# Side-chain replacements in a minibinder against a Treponema zinc/iron-chelating domain protein

The target, a zinc/iron-chelating domain-containing protein from Treponema sp., possibly a single domain of it: MEAADDRRPFYSDGLHFQCQRCSFCCNGFPGVVLLSEDDLKRLSEWADVTPEQFILLYCRWVEDDSGVKYLSLREKHGNECIFWSEGCGAYEARPVQCSTYPFWTAVLKDETSWKNESCHCPGINKGPLRSREEIDAQFALYKNRRPITKQD

The starting 90-residue minibinder: QKLKGLSKKELRRLFRAAAAAAAEYEEEEESFEGLSPEELVFILSEAFMETVAENGYSEAIKAFIRITAALLEKHGEEFQEALQNFLFNN

Backbone model:
């Protein structure tokens, strides 16, 4: 009996997913897109601007319940991502948060969480099988991102 | 308002000049001097919509970010406020 490792993830046999480019994960719920330093660099280089210019014009600071401030993309009116118009205009430079969807902590928590997400994202349970290894790799990218926080 | 005094021809020239600067072309460009930050933002928004129709949203938004960054360097905080009011409907 292996008491220390008796739990397999519900996705051990993989999950079906294919992005339908429908924007629901970008615009369909209240939330924020938190940027890591790598995300900021990638977006700034993609647009050929300095990170400082990008922050000043296209980002905002959001505060969590404990008072910590995180760098987020700004939203257009109605919770739309600034890059959304009939598709993500910055798709090739997407923040890790966006590119790893739906393989996030909250979605991968259990089978019920995955099922609930399928009510919002038409790509869930569609398309090719994503192996456990592929899902774990994306989940690790998500978990290991380091959102930028504000000092001072 | 002065924003309404710009012809469609002038809007296209302004956007082409700004896009050439963003794409590092060495073309002669229209001067933006004498335009308020609000006029610049309006002109850019009109040119942006034409660029979307011609080149697609990804290229248009990339160019828009580049151009607004260049205009921020030139016009400072007043431009930043005008742009943010326009984009985010504060």
């Amino acid at each position: 009996m292996e008491a220390a490792d008796d739990r397999r993830p519900f996705y051990s046999d993989g999950l079906h997913f294919q992005c339908q480019r429908c924007s629901f994960c970008c615009n369909g719920f209240p939330g924020v897109v938190l940027l890591s330093e790598d995300d900021l660099k990638r977006l700034s280089e993609w647009a050929d601007v300095t990170p400082e210019q990008f922050i000043l014009l296209y980002c905002r600071w959001v505060e969590d319940d404990s008072g910590v401030k995180y760098l987020s993309l700004r939203e257009k009116h109605g919770n739309e991502c600034i890059f959304w118009s009939e598709g993500c205009g910055a798709y090739e430079a997407r923040p890790v948060q966006c590119s790893t969807y739906p393989f996030w902590t909250a979605v991968l928590k259990d089978e019920t969480s995955w099922k609930n997400e399928s009510c919002h994202c038409p790509g869930i349970n569609k398309g090719p099988l994503r192996s456990r290894e592929e899902i774990d790799a994306q989940f690790a990218l998500y978990k290991n991102r380091r959102p930028i926080t504000k000092q001072d | 308002q002065k924003l309404k005094g710009l012809s469609k021809k002038e809007l296209r020239r302004l956007f082409r000049a700004a896009a050439a600067a963003a794409a590092e072309y060495e073309e002669e460009e229209e001067s933006f001097e004498g335009l308020s930050p609000e006029e610049l933002v309006f002109i850019l928004s009109e040119a942006f919509m034409e660029t979307v129709a011609e080149n697609g949203y990804s290229e248009a938004i990339k160019a828009f970010i580049r151009i607004t960054a260049a205009l921020l360097e030139k016009h400072g905080e007043e431009f930043q406020e005008a742009l943010q009011n326009f984009l985010f409907n504060n």

The binder's third helix lay across target Trp46, Ala47, Val49, Tyr58 and Phe83, a largely hydrophobic surface bordered by Asp48 and Gln53. Its fourth helix met target Leu56 and Leu57, and the loop beyond reached target Arg74, Glu75 and Ile82. All structures and binding changes here were computed, not observed. Each variant was built on and compared with the template, meaning the best design up to that point.

## E73D

Against the starting template, E73D likely won on predicted binding. Aspartate kept the glutamate's hydrogen bond to target Gln53, and binder Phe88 gained contact with target Lys76. A shorter side chain may have held that bond with less flexibility, though the contacts offered little explanation. The replacement was carried forward.

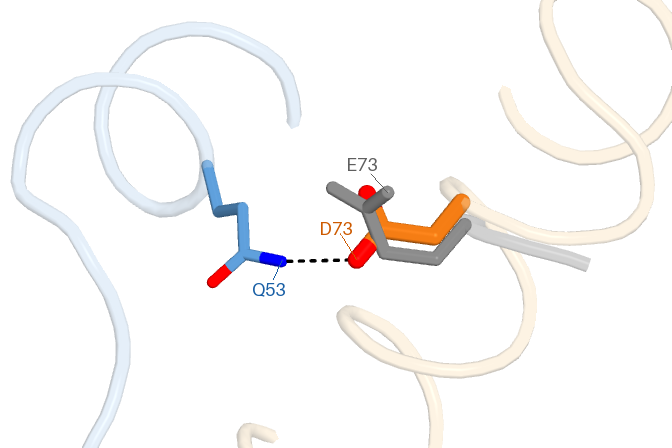
E73D beside target Gln53, with the old side chain gray, the new one orange and target residues blue. Each close-up shows one of several predicted models, with close polar atoms joined by dashes; the text counts only contacts that most of the models share.

## I65W

The prediction for I65W was a severely impaired binder. Binder Ile65 had nestled among target Ala47, Val49, Phe54, Tyr58 and Phe83, and with tryptophan no reliable bound arrangement emerged. The indole was presumably too bulky for a pocket that isoleucine already filled. Ile65 stayed.

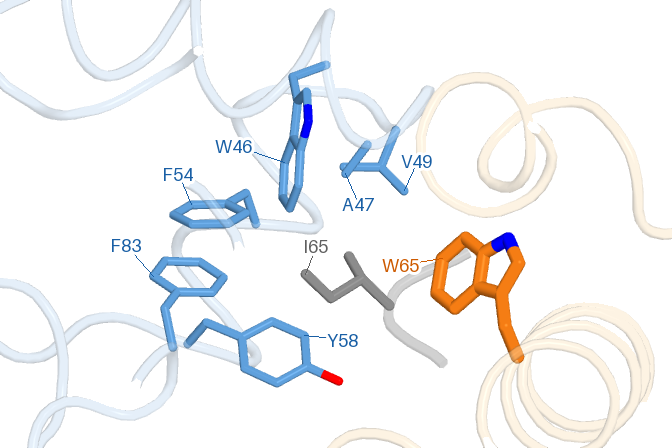
I65W, laid onto the earlier design's pose, with target Trp46, Ala47, Val49, Phe54, Tyr58 and Phe83.

## S58G, I61V, F64I and D73P

The computed effect of S58G, I61V, F64I and D73P together was strongly unfavorable, and the complex could not be modelled with confidence. In the template, binder Ser58 had hydrogen-bonded to the backbone of target Gly89, and binder Ile61, Phe64 and Asp73 had respectively met target Phe83, grazed Tyr58 and bonded to Gln53. Glycine and proline both tend to destabilize helices, but no single replacement could be blamed. None was kept.

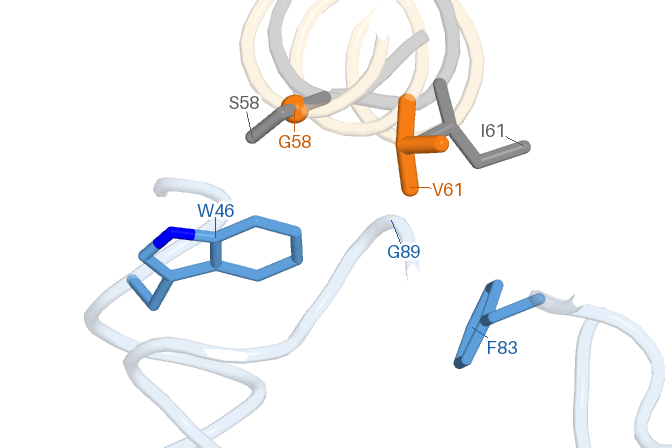
I61V and S58G with target Trp46, Phe83 and Gly89.

## I61M

With I61M in place, predicted binding stayed level. Binder Ile61 had rested against target Phe83, and the longer methionine also reached target Trp46 and Gly89. Other small gains appeared, but binder Ser58 lost its hold on target Gly89, which may have offset them. The template was unchanged.

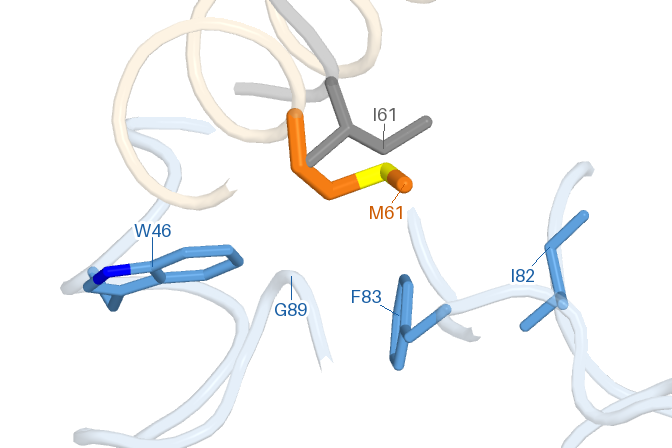
I61M with target Trp46, Ile82, Phe83 and Gly89.

## A69K

A69K lost heavily to the template on predicted binding. The methyl group of binder Ala69 had fitted against target Val49 and Gln53, whereas the lysine variant had no dependable pose. There was probably no room for a long, charged side chain where the helix came so close. Alanine remained.

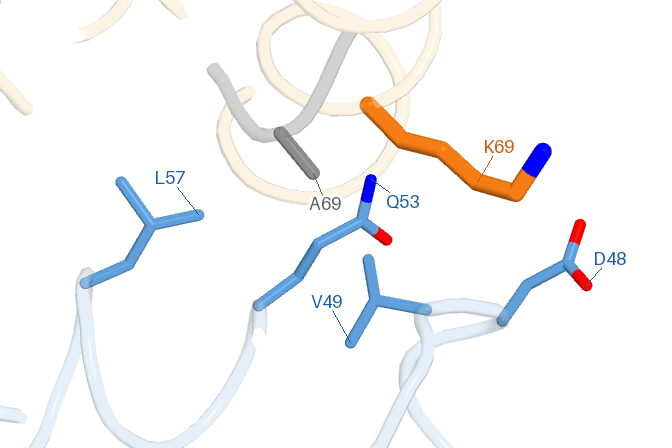
A69K with target Asp48, Val49, Gln53 and Leu57.

## Q84H

Q84H was predicted to give an improved binder. Binder Gln84 had hydrogen-bonded to the backbone of target Leu56. Histidine bonded to the backbones of both target Leu56 and Leu57 and also leaned against Leu57. This fuller engagement by a rigid, polar ring plausibly outweighed two packing contacts lost elsewhere. His84 joined the template.

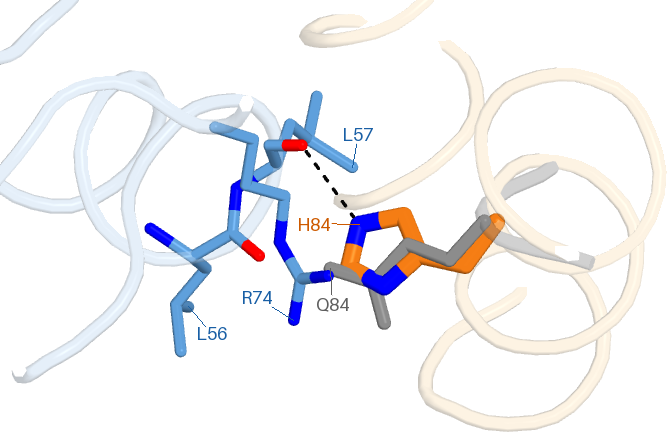
Q84H with target Leu56, Leu57 and Arg74.

## L87Y

The modelled effect of L87Y on binding was favorable. Binder Leu87 had only brushed target Tyr58 and Lys76. With tyrosine, binder residues 85 and 87 both formed backbone hydrogen bonds with target His77, and binder Phe88 reached target Tyr58. Since a main-chain bond needs no particular side chain, the ring may have helped indirectly, by settling this end of the binder. Tyr87 was kept.

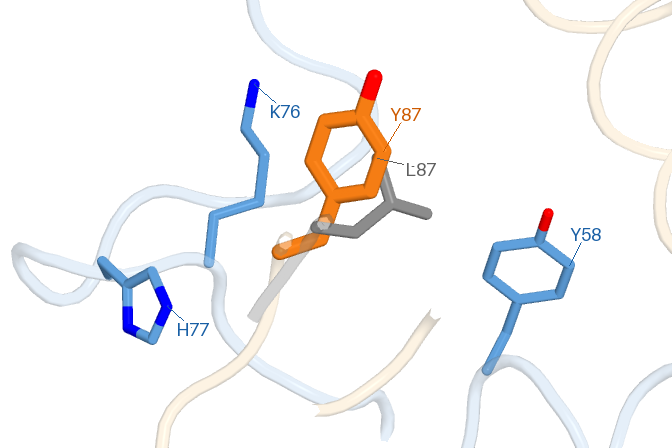
L87Y with target Tyr58, Lys76 and His77.

## Y57R, I61M, Q80L and L83F

With Y57R, I61M, Q80L and L83F in place, predicted binding rose. Binder Tyr57 had bonded to the backbone of target Ile82 and lain along Phe83 to Ser85. Arginine, a good donor to carbonyls, instead bonded to the backbones of target Ser85 and Glu86 and followed the loop from Gly87 to Gly89. Binder Met61 again spanned target Trp46, Phe83 and Gly89.

Binder Leu80 traded glutamine's hydrogen bond to the target Leu56 backbone for hydrophobic contact with target Leu57, while binder Phe83 covered target Leu57 and Tyr58 as leucine had. I61M alone had been neutral earlier, and the other three were not isolated, so the credit belonged to the set. All four entered the template.

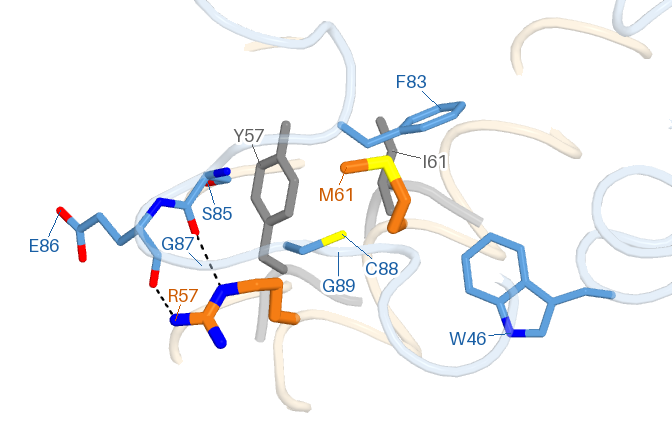
Y57R and I61M with target Trp46, Phe83, Ser85, Glu86, Gly87, Cys88 and Gly89.

## T51L

Against this template, T51L likely tied on predicted binding. Neither threonine nor leucine at this position in the binder's second helix made lasting contact with the target, so the added hydrophobic surface apparently had no partner there. Thr51 stayed.

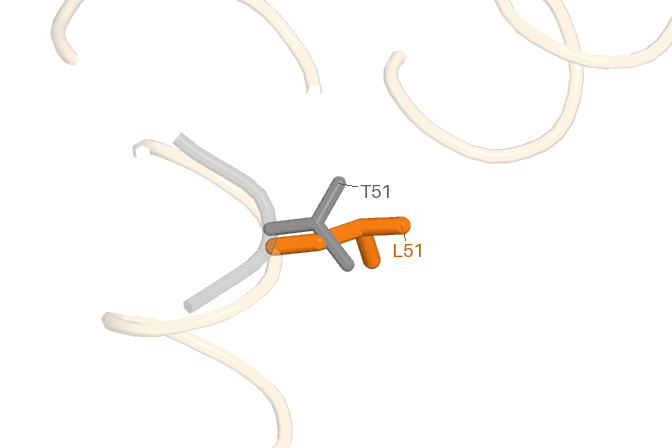
T51L, with no target residue close enough to be drawn.

## A69N

A69N came out of the calculation as a greatly impaired binder. Asparagine still touched target Val49 but lost alanine's contact with Gln53, and binder Thr68 lost its hydrogen bond to target Tyr58. Taken with the lysine variant, this suggested a tight spot that tolerated larger, polar side chains poorly. Ala69 was retained.

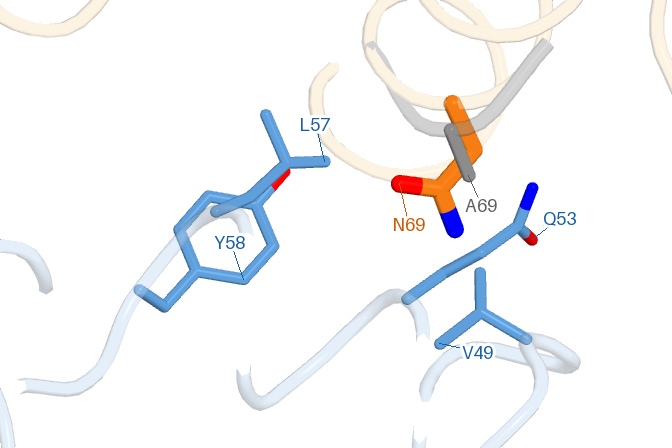
A69N with target Val49, Gln53, Leu57 and Tyr58.

## A70L

The predicted effect of A70L was neutral. Although adjacent to the sensitive Ala69, binder position 70 had no consistent target contact as alanine or leucine. The turn of the helix presumably pointed it away from the interface. The replacement was not adopted.

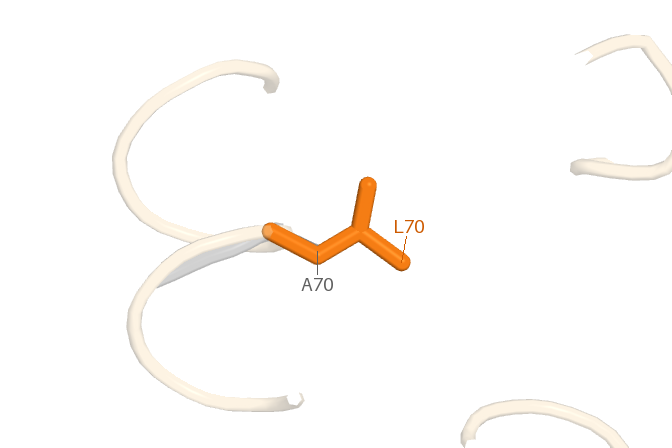
A70L, with no target residue near enough to be drawn.

## F79I

With F79I in place, computed binding fell. Binder Phe79 had only grazed target Leu57, and isoleucine made no regular target contact. So small a loss hardly explained the result; the ring may have supported the binder's own helix packing. Phe79 stayed.

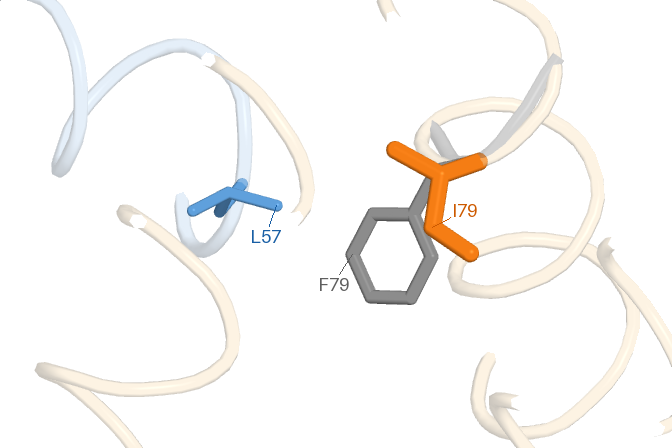
F79I with target Leu57.

## E10M

E10M likely drew with the template on predicted binding. The position lay in the binder's first helix, and neither glutamate nor methionine engaged the target, consistent with the charge mattering little there. Glu10 remained.

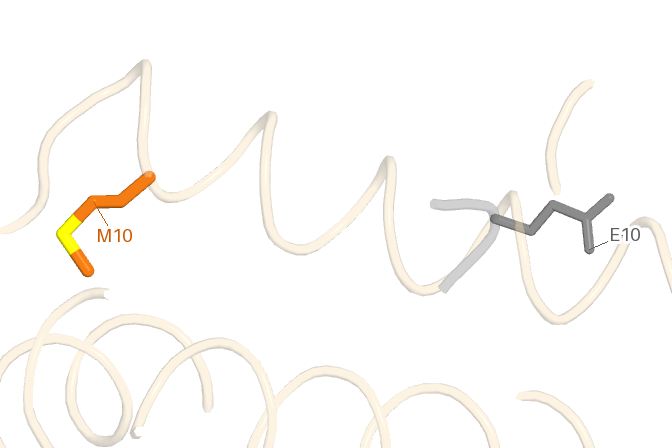
E10M, with the old binder laid onto the new pose and no target residue close enough to be drawn.

## R66Y

The model judged R66Y an equivalent binder. Binder Arg66 had lain against target Ala47 and Asp48, and tyrosine kept only the Asp48 contact. Despite the nearby carboxylate, a positive charge seemed dispensable here. The template kept arginine.

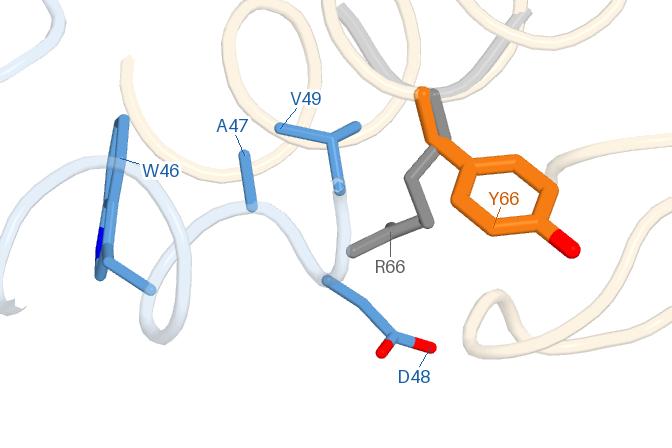
R66Y with target Trp46, Ala47, Asp48 and Val49.

## Y87L

The computed effect of the reversion Y87L was unfavorable. Leucine touched target Lys76 and Ile82, as tyrosine did in this template, and even made the backbone bond with target His77, so that bond was unlikely to explain tyrosine's advantage. Binder Phe88, however, lost its contacts with target Arg74, Glu75 and Ile82, suggesting that tyrosine helped position its neighbor. Tyr87 was retained.

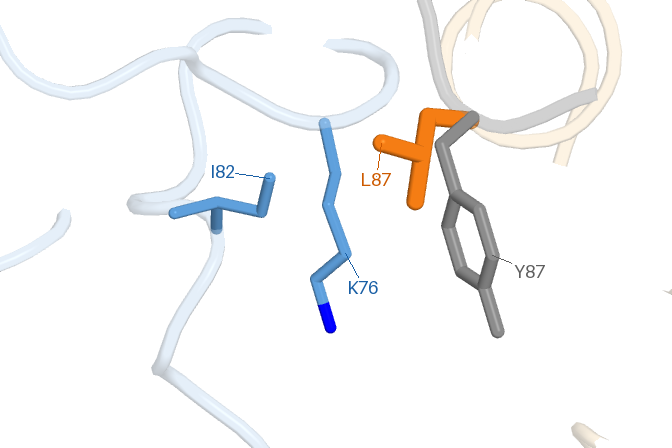
Y87L with target Lys76 and Ile82.

## D73E

With the reversion D73E in place, predicted binding held steady. Binder Asp73 had hydrogen-bonded to target Gln53, which glutamate now scarcely reached. Aspartate's earlier advantage thus seemed to depend on context, and the bond appeared to matter little in this template. Asp73 stayed.

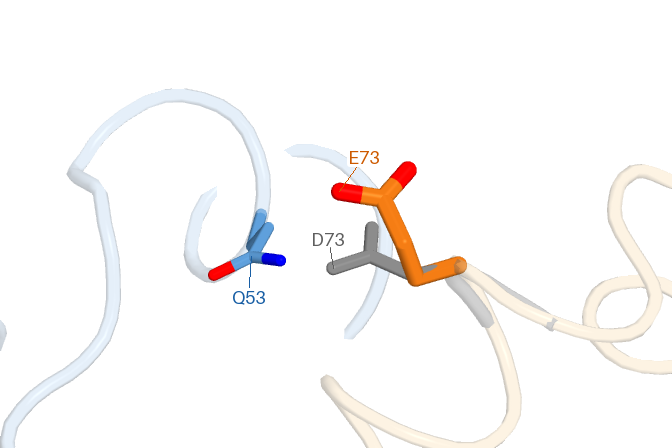
D73E with target Gln53.

## R66P

R66P likely lost to the template on predicted binding. Where arginine had packed against target Ala47 and Asp48, proline only skimmed those residues and Val49. Binder Arg57 also shifted off target Gly87 and Cys88 toward Ser85. Since tyrosine had been tolerated, distortion of the helix by proline was a likelier cause than the lost charge. Arg66 remained.

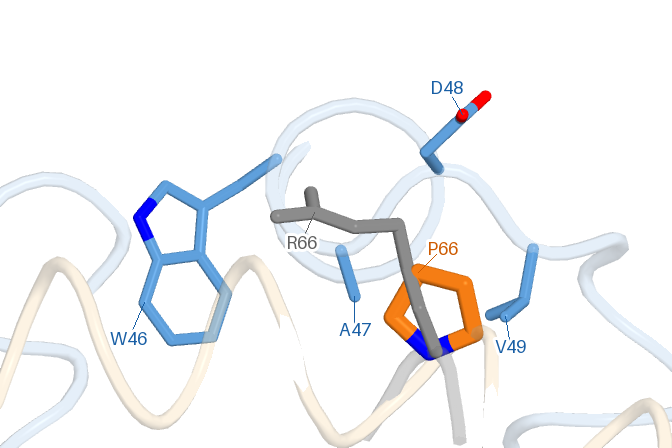
R66P with target Trp46, Ala47, Asp48 and Val49.

## The best design and what the target wants

The best design carried Y57R, I61M, D73 from E73D, Q80L, L83F, Q84H and L87Y. It was predicted to bind far better than the starting design, through a confidently modelled interface.

Its sequence: QKLKGLSKKELRRLFRAAAAAAAEYEEEEESFEGLSPEELVFILSEAFMETVAENGRSEAMKAFIRITAALLDKHGEEFLEAFHNFYFNN

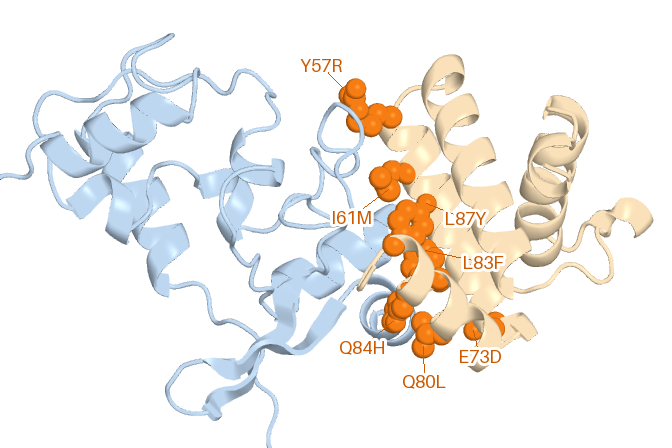
The whole final complex, with the target pale blue, the binder pale orange and side chains that differ from the start as orange spheres.

The predictions favored a closely fitted third helix. Binder position 65 suited a medium aliphatic side chain against target Ala47, Val49, Tyr58 and Phe83, and position 69 suited alanine against target Val49 and Gln53. Binder Thr68 hydrogen-bonded to target Tyr58, and binder Leu72 covered target Leu56 and Leu57, though neither was varied. Position 61 accepted isoleucine or methionine, 66 arginine or tyrosine, and 73 ultimately either acid.

Beyond that core, the predictions favored histidine at binder position 84, bonding to the backbone of target Leu56 and Leu57, and tyrosine at 87, beside binder Phe88. Binder Arg57 along the target's 85–89 loop, and binder Leu80 and Phe83 over target Leu57, were supported only as a group with Met61.

The changes to avoid, by these predictions, were tryptophan at binder position 65, larger polar side chains at 69, proline within the third helix and isoleucine in place of Phe79. Added hydrophobicity away from the interface, at binder positions 10, 51 and 70, brought no predicted gain.